Designing an antibody Fv against RlpA

The target is RlpA, an endolytic peptidoglycan transglycosylase from Hyphomicrobiales. The site spans strands, helices and loops, with exposed tryptophan and isoleucine side chains among several arginines and lysines.

Target sequence: MKQHLIFAAVAFFGACSLAQADPSACGKAAWYEYTTRTASGEMANPNAMTAAHRTLPFGTKVKVTNLRNGKSVTVRINDRGPYTKGRVIDLTRAAARKLGYINAGTAPVSLILADDPAGKPVPGCPR

Starting Fv: VH: EVQLVQSGAEVKKPGSSVKVSCKASGYTFTDYPLSWVRQAPGQGLEWMGVIDTEEGTPNYAQKFQGRVTITADESTSTAYMELSSLRSEDTAVYYCARGVYSGGGPRFYWGQGTLVTVSS VL: NFMLTQPHSVSESPGKTVTISCTRSSGSFGDDGVQWYQQRPGSAPTTVIYENNQRPSGVPDRFSGSIDSSSNSASLTISGLKTEDEADYYCQSKDDDNEVTVFGGGTKLTVL

Modelled complex:
Amino acid sequence: MKQHLIFAAVAFFGACSLAQADPSACGKAAWYEYTTRTASGEMANPNAMTAAHRTLPFGTKVKVTNLRNGKSVTVRINDRGPYTKGRVIDLTRAAARKLGYINAGTAPVSLILADDPAGKPVPGCPR
Amino acid sequence: EVQLVQSGAEVKKPGSSVKVSCKASGYTFTDYPLSWVRQAPGQGLEWMGVIDTEEGTPNYAQKFQGRVTITADESTSTAYMELSSLRSEDTAVYYCARGVYSGGGPRFYWGQGTLVTVSS
Amino acid sequence: NFMLTQPHSVSESPGKTVTISCTRSSGSFGDDGVQWYQQRPGSAPTTVIYENNQRPSGVPDRFSGSIDSSSNSASLTISGLKTEDEADYYCQSKDDDNEVTVFGGGTKLTVL
């Protein structure tokens, strides 16, 4: 193989081992303040650190990072949705406030499984 | 029922300021941001800014940065928009509107509008 | 930021279907969503569609919204057109990176 391929492989290996890359966006988070019954059967509480996700098991804890400002919160999945294209999670008002996107209404986020010691991204999200 | 009731029409001279109020009822005032939007005669809608009604943190459209001040008084459930250094082109109907424009949050509910006329 | 472009006016007869377009100059609607407002003469705007295709309570189901990603446009469709639908219609989206809200220029709907 040409020197170019070997050099590129070494450069990728070295860059990967040295870089602290910023997380890529999984999609956008929105927020809600509903107090009606969630899909898990709990009553929604806009002051709790909870969220809606299409597929994650209820009770899953997710570290959500607002990529615009770097703020993070851990939420527990207790509801289903969102179903708007490009939206990956809906947070309670309290969680959105901690992430600093109340005025914006949405934010680009990364989603990490909070109980995974390796910091594994939520399935379907980039690292 | 969600209602946003605005202060009455005003006539102002160029170079002065105007402060329009928007009193909210039918919901918890601090649960949703409030936006201000204006409409010049015969023209479309123009966004001016938004305020987080709980923290009192505003965001402004760049065009109005430095001339607009948006505030909220939680104790009276009232938001305010003050526009300074008025010009004739600031003649418009000024609306408050509850909520953010996208996301899984609430729909917009609009105030009735406040006509501000700037004339010499 | 981006622009939202609407036709200046559209007209159609009662009972027919009209579609009002809203073309976004950059970025896509999928992540930011689109809202539609109706404004009758002398009145404040009211929401007829939010989050691309959702109707507020009290808005008839003959109002519908859609996104066409191939043309980077949103559409408001009003079927079974009534004379009371004669109004100005505005699309709206926002640039989340700048927390800036953008309205389309508005479309005057005439029901003949």

All structures here, and the effect of every change, come from computational prediction rather than measurement. Numbering is sequential along each chain. At the start, heavy-chain Pro33 rests on target Trp31 and Ile102, acidic CDR-H2 residues face target Arg93 and Arg97, and the light chain reaches target Lys28, Arg68 and Ala104. Each round builds on, and is compared with, the best design so far, and only predicted gains carry forward.

Round 1 combines heavy-chain p.Gly104Arg with light-chain p.Asp31Ile and p.Asp96Glu, for a predicted loss. Arg104 adds a salt bridge to target Asp79 and Glu96 one to target Lys28, which Ile31 still touches. These contacts do not explain the loss.

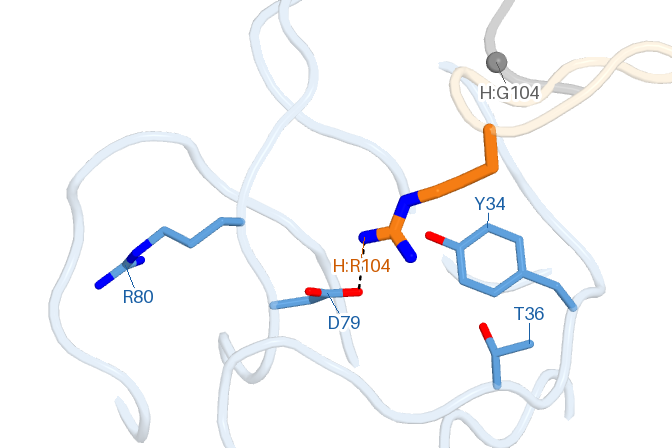
Heavy-chain p.Gly104Arg near target Tyr34 and Asp79, with the old residue gray, the new orange and the target blue. Throughout, dashed lines are the polar contacts of just the one model drawn; the text follows the consensus of the predictions, so the two can differ.

Round 2 tries heavy-chain p.Thr30Gln and p.Glu55Trp with light-chain p.Glu99Tyr, and is predicted to be very harmful. No reliable pose emerges. Tryptophan cannot keep the salt bridge between Glu55 and target Arg97, which may contribute.

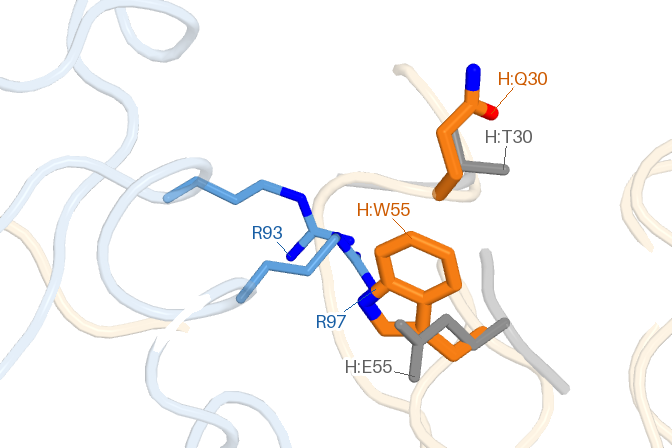
Heavy-chain p.Glu55Trp and p.Thr30Gln on the earlier pose, near target Arg93 and Arg97.

Round 3, heavy-chain p.Tyr101Phe with light-chain p.Asn98Thr, is a predicted gain, and both changes stay. Neither position touches the target consistently, before or after. The effect may be indirect, since heavy-chain Arg107 gains a hydrogen bond to the backbone of target Trp31.

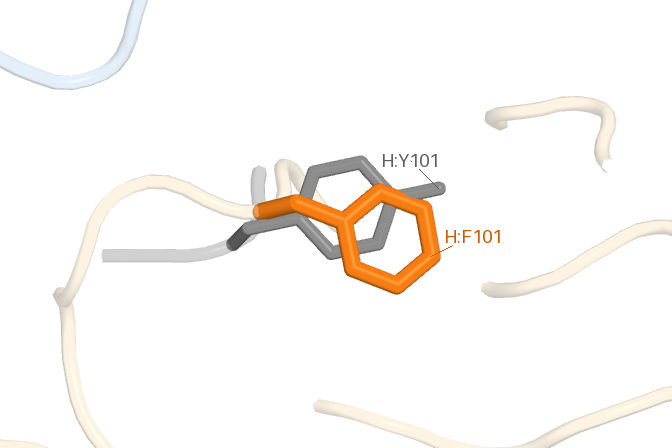
Heavy-chain p.Tyr101Phe, with no target residue near enough to draw.

In round 4, heavy-chain p.Thr57Met, p.Pro58Ser and p.Ser102Asp are strongly disfavored by the calculation. Thr57 and Ser102 originally hydrogen-bond to target Asn103 and Ala104, respectively. The new pose is uncertain, but a carboxylate may fit poorly where a small hydroxyl meets the target backbone.

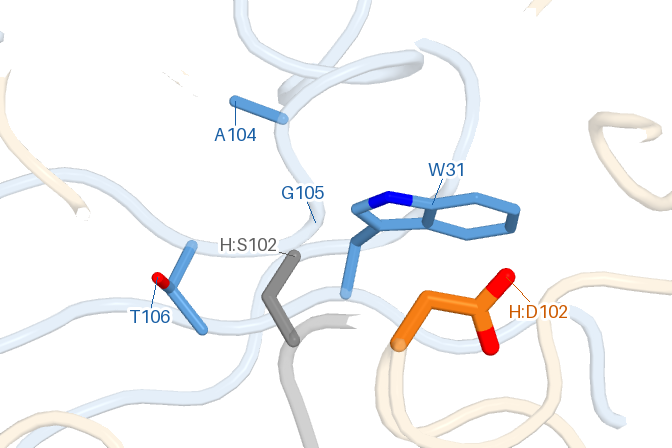
Heavy-chain p.Ser102Asp on the earlier pose, near target Trp31 and Ala104.

Round 5 brings heavy-chain p.Tyr32Ala with light-chain p.Glu51Arg and p.Asp96Lys, a large predicted loss. Alanine removes the ring that contacts target Glu33, while Glu51 and Asp96 give up salt bridges to target Arg87 and Lys28. Repulsion from the reversed charges is plausible, though there is no dependable structure to inspect.

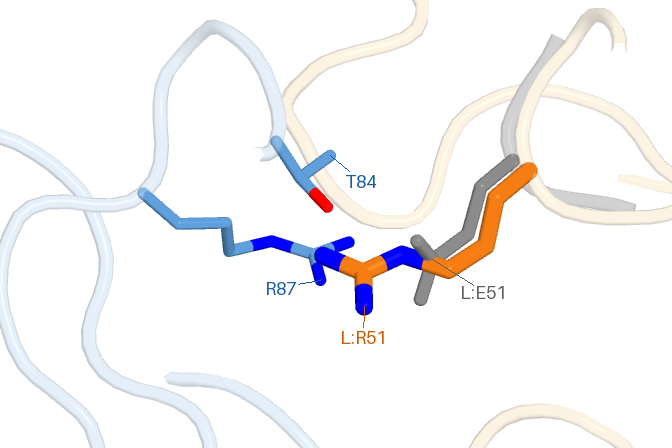
Light-chain p.Glu51Arg on the earlier pose, near target Thr84 and Arg87.

Round 6 makes heavy-chain p.Tyr32Thr and p.Asp52Phe with light-chain p.Asp97Gly, and the predicted loss is large. The complex cannot be modelled confidently. Asp52 pairs with target Arg97 while lying against target Ile102, so phenylalanine removes a charge and may crowd the spot. Thr32 may also fall short of target Glu33.

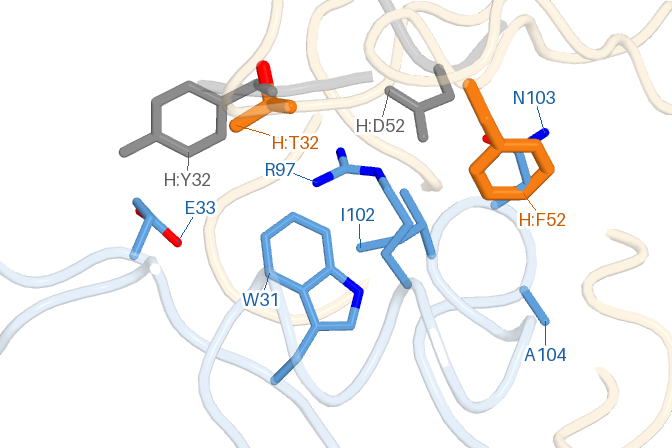
Heavy-chain p.Asp52Phe and p.Tyr32Thr on the earlier pose, near target Glu33, Arg97 and Ile102.

In round 7, heavy-chain p.Pro33Lys and p.Thr57Leu with light-chain p.Glu51Ala are predicted to be very harmful. The placement becomes uncertain. A long, charged lysine probably suits target Trp31 and Ile102 less than compact proline does, and Ala51 cannot pair with target Arg87.

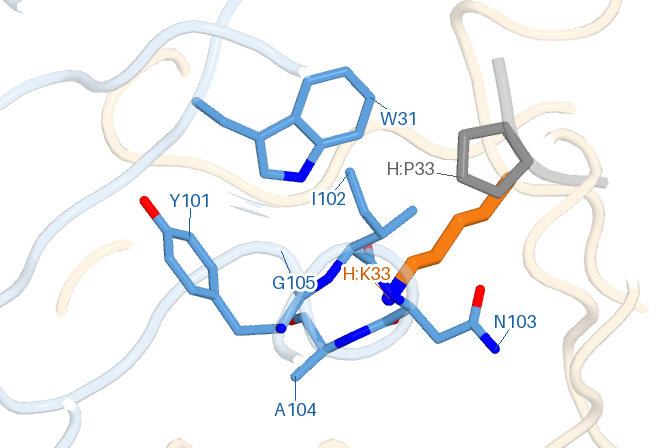
Heavy-chain p.Pro33Lys on the earlier pose, near target Trp31 and Ile102.

Round 8 joins heavy-chain p.Tyr32His and p.Gly103Ser with light-chain p.Gly30Glu, and is predicted to be helpful, so all three are kept. Like tyrosine, His32 lies against target Glu33 and hydrogen-bonds to it. Ser103 only brushes the target. Glu30 turns a marginal contact with target Lys85 into a salt bridge, a plausible but untested source of the gain.

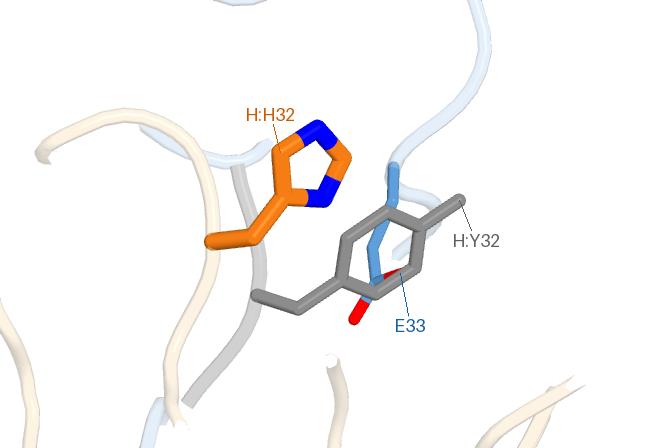
Heavy-chain p.Tyr32His beside target Glu33.

Round 9, heavy-chain p.Val100Lys with light-chain p.Glu30Tyr and p.Asp32Gln, is strongly disfavored by the calculation. No trustworthy pose results. Tyr30 cannot keep the salt bridge to target Lys85, and Lys100 puts a charge where valine rests on target Asn103; either could matter.

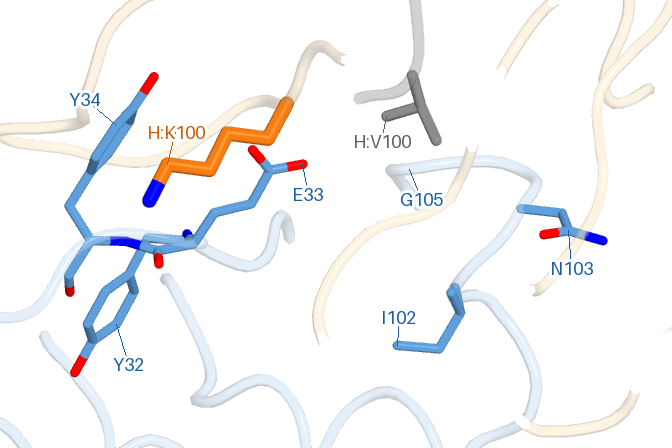
Heavy-chain p.Val100Lys on the earlier pose, near target Glu33 and Asn103.

Round 10 introduces heavy-chain p.Glu54Tyr with light-chain p.Gly33Lys and p.Glu99Ala, which are predicted to be harmless but bring no gain. Tyr54 stays against target Arg97 without the salt bridge, Lys33 gains a hydrogen bond to the backbone of target Lys85, and Ala99 meets target Asn103. These exchanges may cancel out.

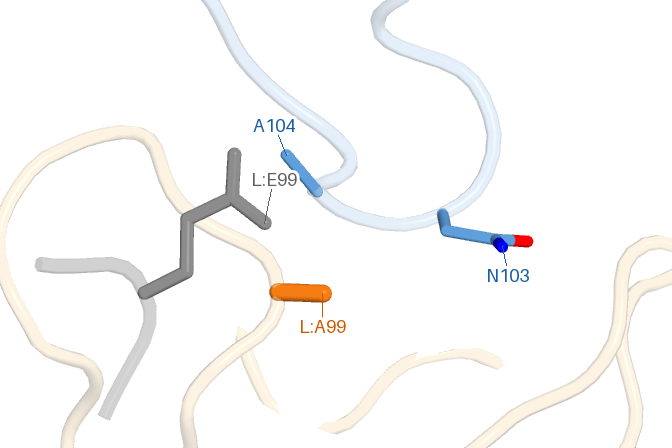
Light-chain p.Glu99Ala near target Asn103 and Ala104.

Round 11 pairs heavy-chain p.His32Tyr with light-chain p.Asp32Glu, giving a predicted loss. Either ring makes the same contacts with target Glu33. Light-chain Glu32, however, trades a backbone hydrogen bond with target Arg87 for a salt bridge to target Lys28, possibly a poorer arrangement.

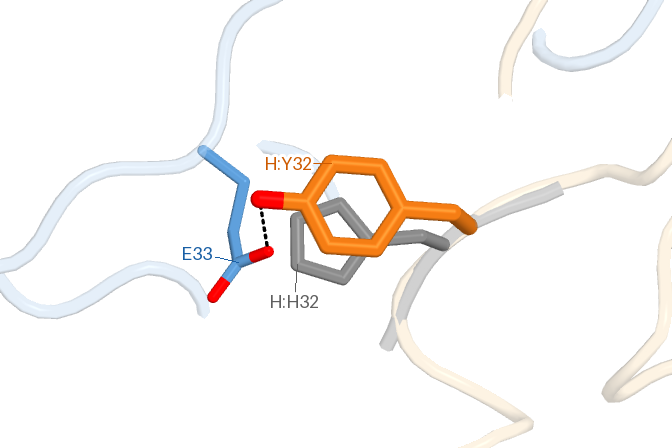
Heavy-chain p.His32Tyr beside target Glu33.

In round 12, heavy-chain p.Glu54Tyr and p.Gly99Ile with light-chain p.Glu99Ala are favored by the calculation and carried forward. The pose shifts, bringing heavy-chain Phe101 onto target Trp31 and Asn103, with light-chain Ala99 against target Asn103 and Ala104. Heavy-chain positions 54 and 55 lose their salt bridges to target Arg97. Because the other two changes also appear in neutral round 10, Ile99 may be responsible, perhaps by reshaping CDR-H3, as it has no lasting target contact itself.

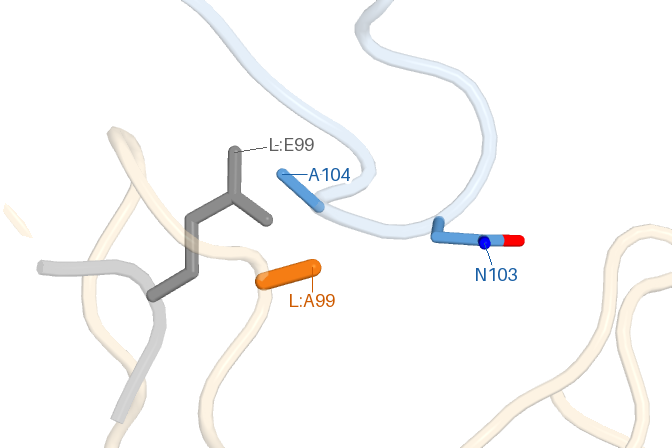
Light-chain p.Glu99Ala near target Asn103 and Ala104, with the old binder laid onto the new pose.

Round 13 tests heavy-chain p.Pro33Ala, p.Asn59Leu and p.Ser102Ala, a large predicted loss. Ala33 leaves target Trp31 and Ile102, Leu59 loses the hydrogen bond to target Asn103, and Ala102 loses one to target Glu33. Both packing and polar contacts erode, and their shares cannot be separated.

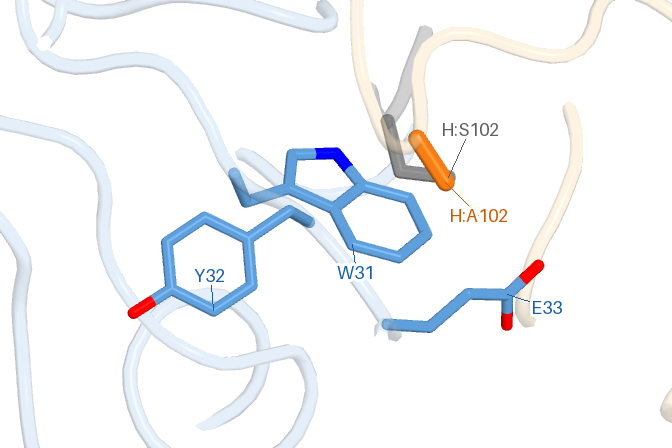
Heavy-chain p.Ser102Ala near target Trp31, Tyr32 and Glu33.

Round 14 combines heavy-chain p.Gly105Asn with light-chain p.Asp31Ser and p.Gly33Lys, a predicted gain that becomes the best design so far. Position 31 moves its backbone hydrogen bond from target Lys28 to Arg87, and Lys33 hydrogen-bonds to target Thr84, which glycine does not engage. Asn105 remains peripheral, so a better fit of CDR-L1 against this target loop is a likely explanation.

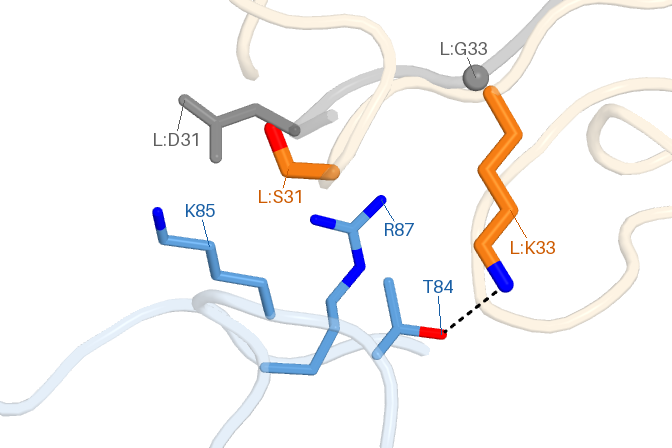
Light-chain p.Asp31Ser and p.Gly33Lys near target Thr84, Lys85 and Arg87.

In round 15, heavy-chain p.Tyr54Glu and p.Phe101Tyr with light-chain p.Ala99Glu are predicted to be neutral and are not kept. Glu54 regains its salt bridge to target Arg97, and Glu99 pairs with target Lys28 and Arg68. Tyr101 stays on target Trp31 and adds hydrogen bonds to the target backbone. The cost of stripping water from these polar groups may offset their new bonds.

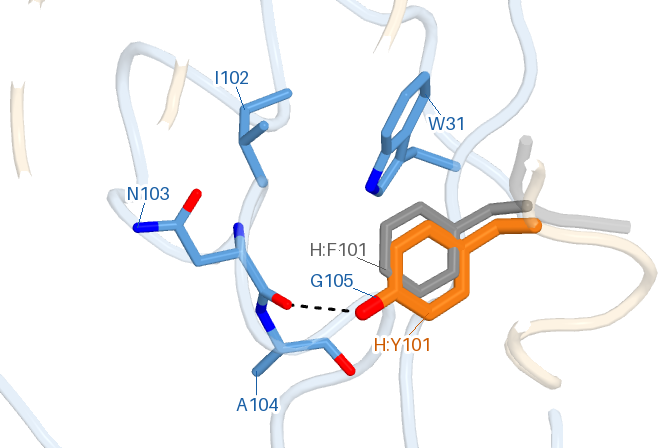
Heavy-chain p.Phe101Tyr near target Trp31, Asn103 and Ala104.

Round 16, heavy-chain p.Thr53Pro with light-chain p.Gln54Lys, is predicted to be harmless, without a gain. Neither position holds a target contact in either form, which fits the outcome.

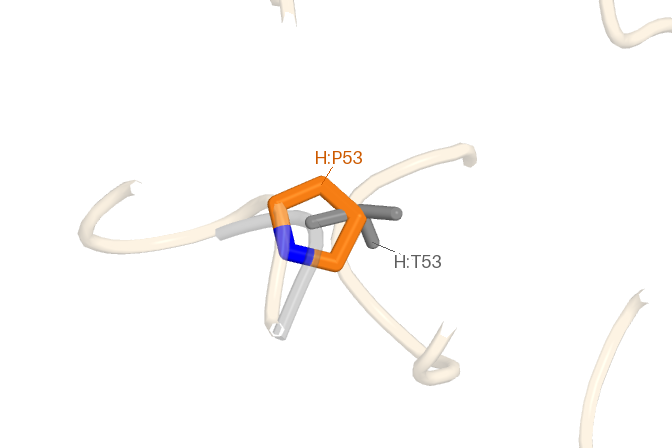
Heavy-chain p.Thr53Pro, with no target residue near enough to draw.

Round 17 tries heavy-chain p.Tyr54Glu with light-chain p.Ala99Gln, with essentially no predicted gain or loss. In a shifted pose, Glu54 again pairs with target Arg97, while Gln99 leaves target Asn103 for Arg68 and Thr106. Both positions appear tolerant.

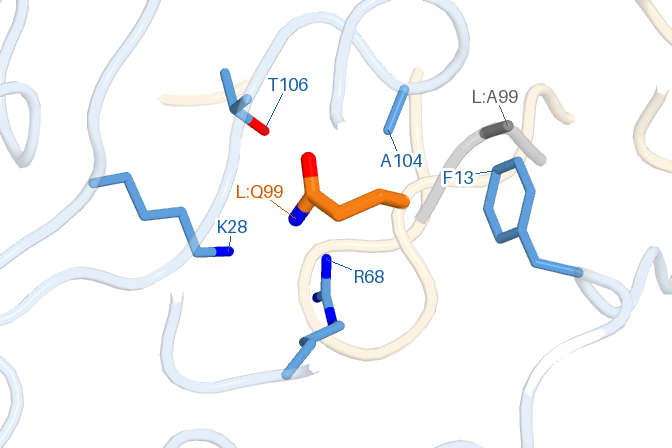
Light-chain p.Ala99Gln near target Arg68, Ala104 and Thr106.

The best design overall comes from round 14 and carries the changes of rounds 3, 8, 12 and 14. It is a large predicted gain over the start, with a confidently modelled interface.

Final Fv: VH: EVQLVQSGAEVKKPGSSVKVSCKASGYTFTDHPLSWVRQAPGQGLEWMGVIDTYEGTPNYAQKFQGRVTITADESTSTAYMELSSLRSEDTAVYYCARIVFSSGNPRFYWGQGTLVTVSS VL: NFMLTQPHSVSESPGKTVTISCTRSSGSFESDKVQWYQQRPGSAPTTVIYENNQRPSGVPDRFSGSIDSSSNSASLTISGLKTEDEADYYCQSKDDDTAVTVFGGGTKLTVL

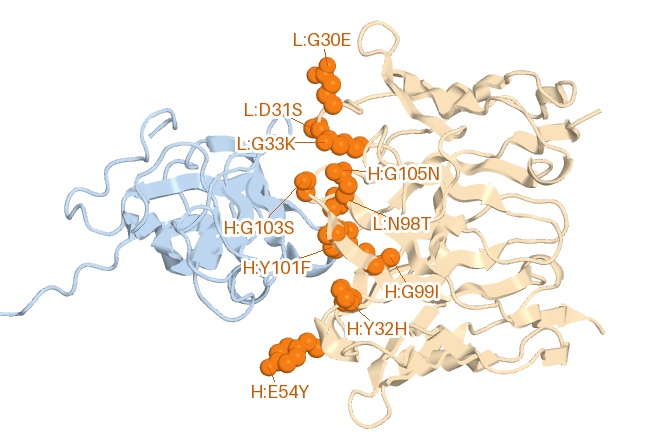
The final complex, with the target pale blue, the binder pale orange and side chains that differ from the start as orange spheres.

The predictions favor a binder that covers target Trp31 and the stretch from Ile102 to Gly105, using heavy-chain Pro33 and an aromatic ring at heavy-chain 101. Around that center, heavy-chain Asp52 pairs with target Arg97, heavy-chain Thr57 and Asn59 hydrogen-bond to target Asn103, and a hydrogen-bonding ring at heavy-chain 32 meets target Glu33. Light-chain acids at 30, 32, 96 and 97 complement target Lys85, Arg87 and Lys28, while light-chain Ser31 and Lys33 engage the target loop from Thr84 to Arg87.

Heavy-chain 54 and light-chain 99 accept acidic or neutral side chains, and extra salt bridges alone do not ensure a predicted gain. Since every round mixes changes, advice on single positions is an inference. The calculations disfavor combinations that put charge or bulk into the snug center, remove its proline and hydrogen-bonding side chains, or turn acids facing the target's basic residues into bases.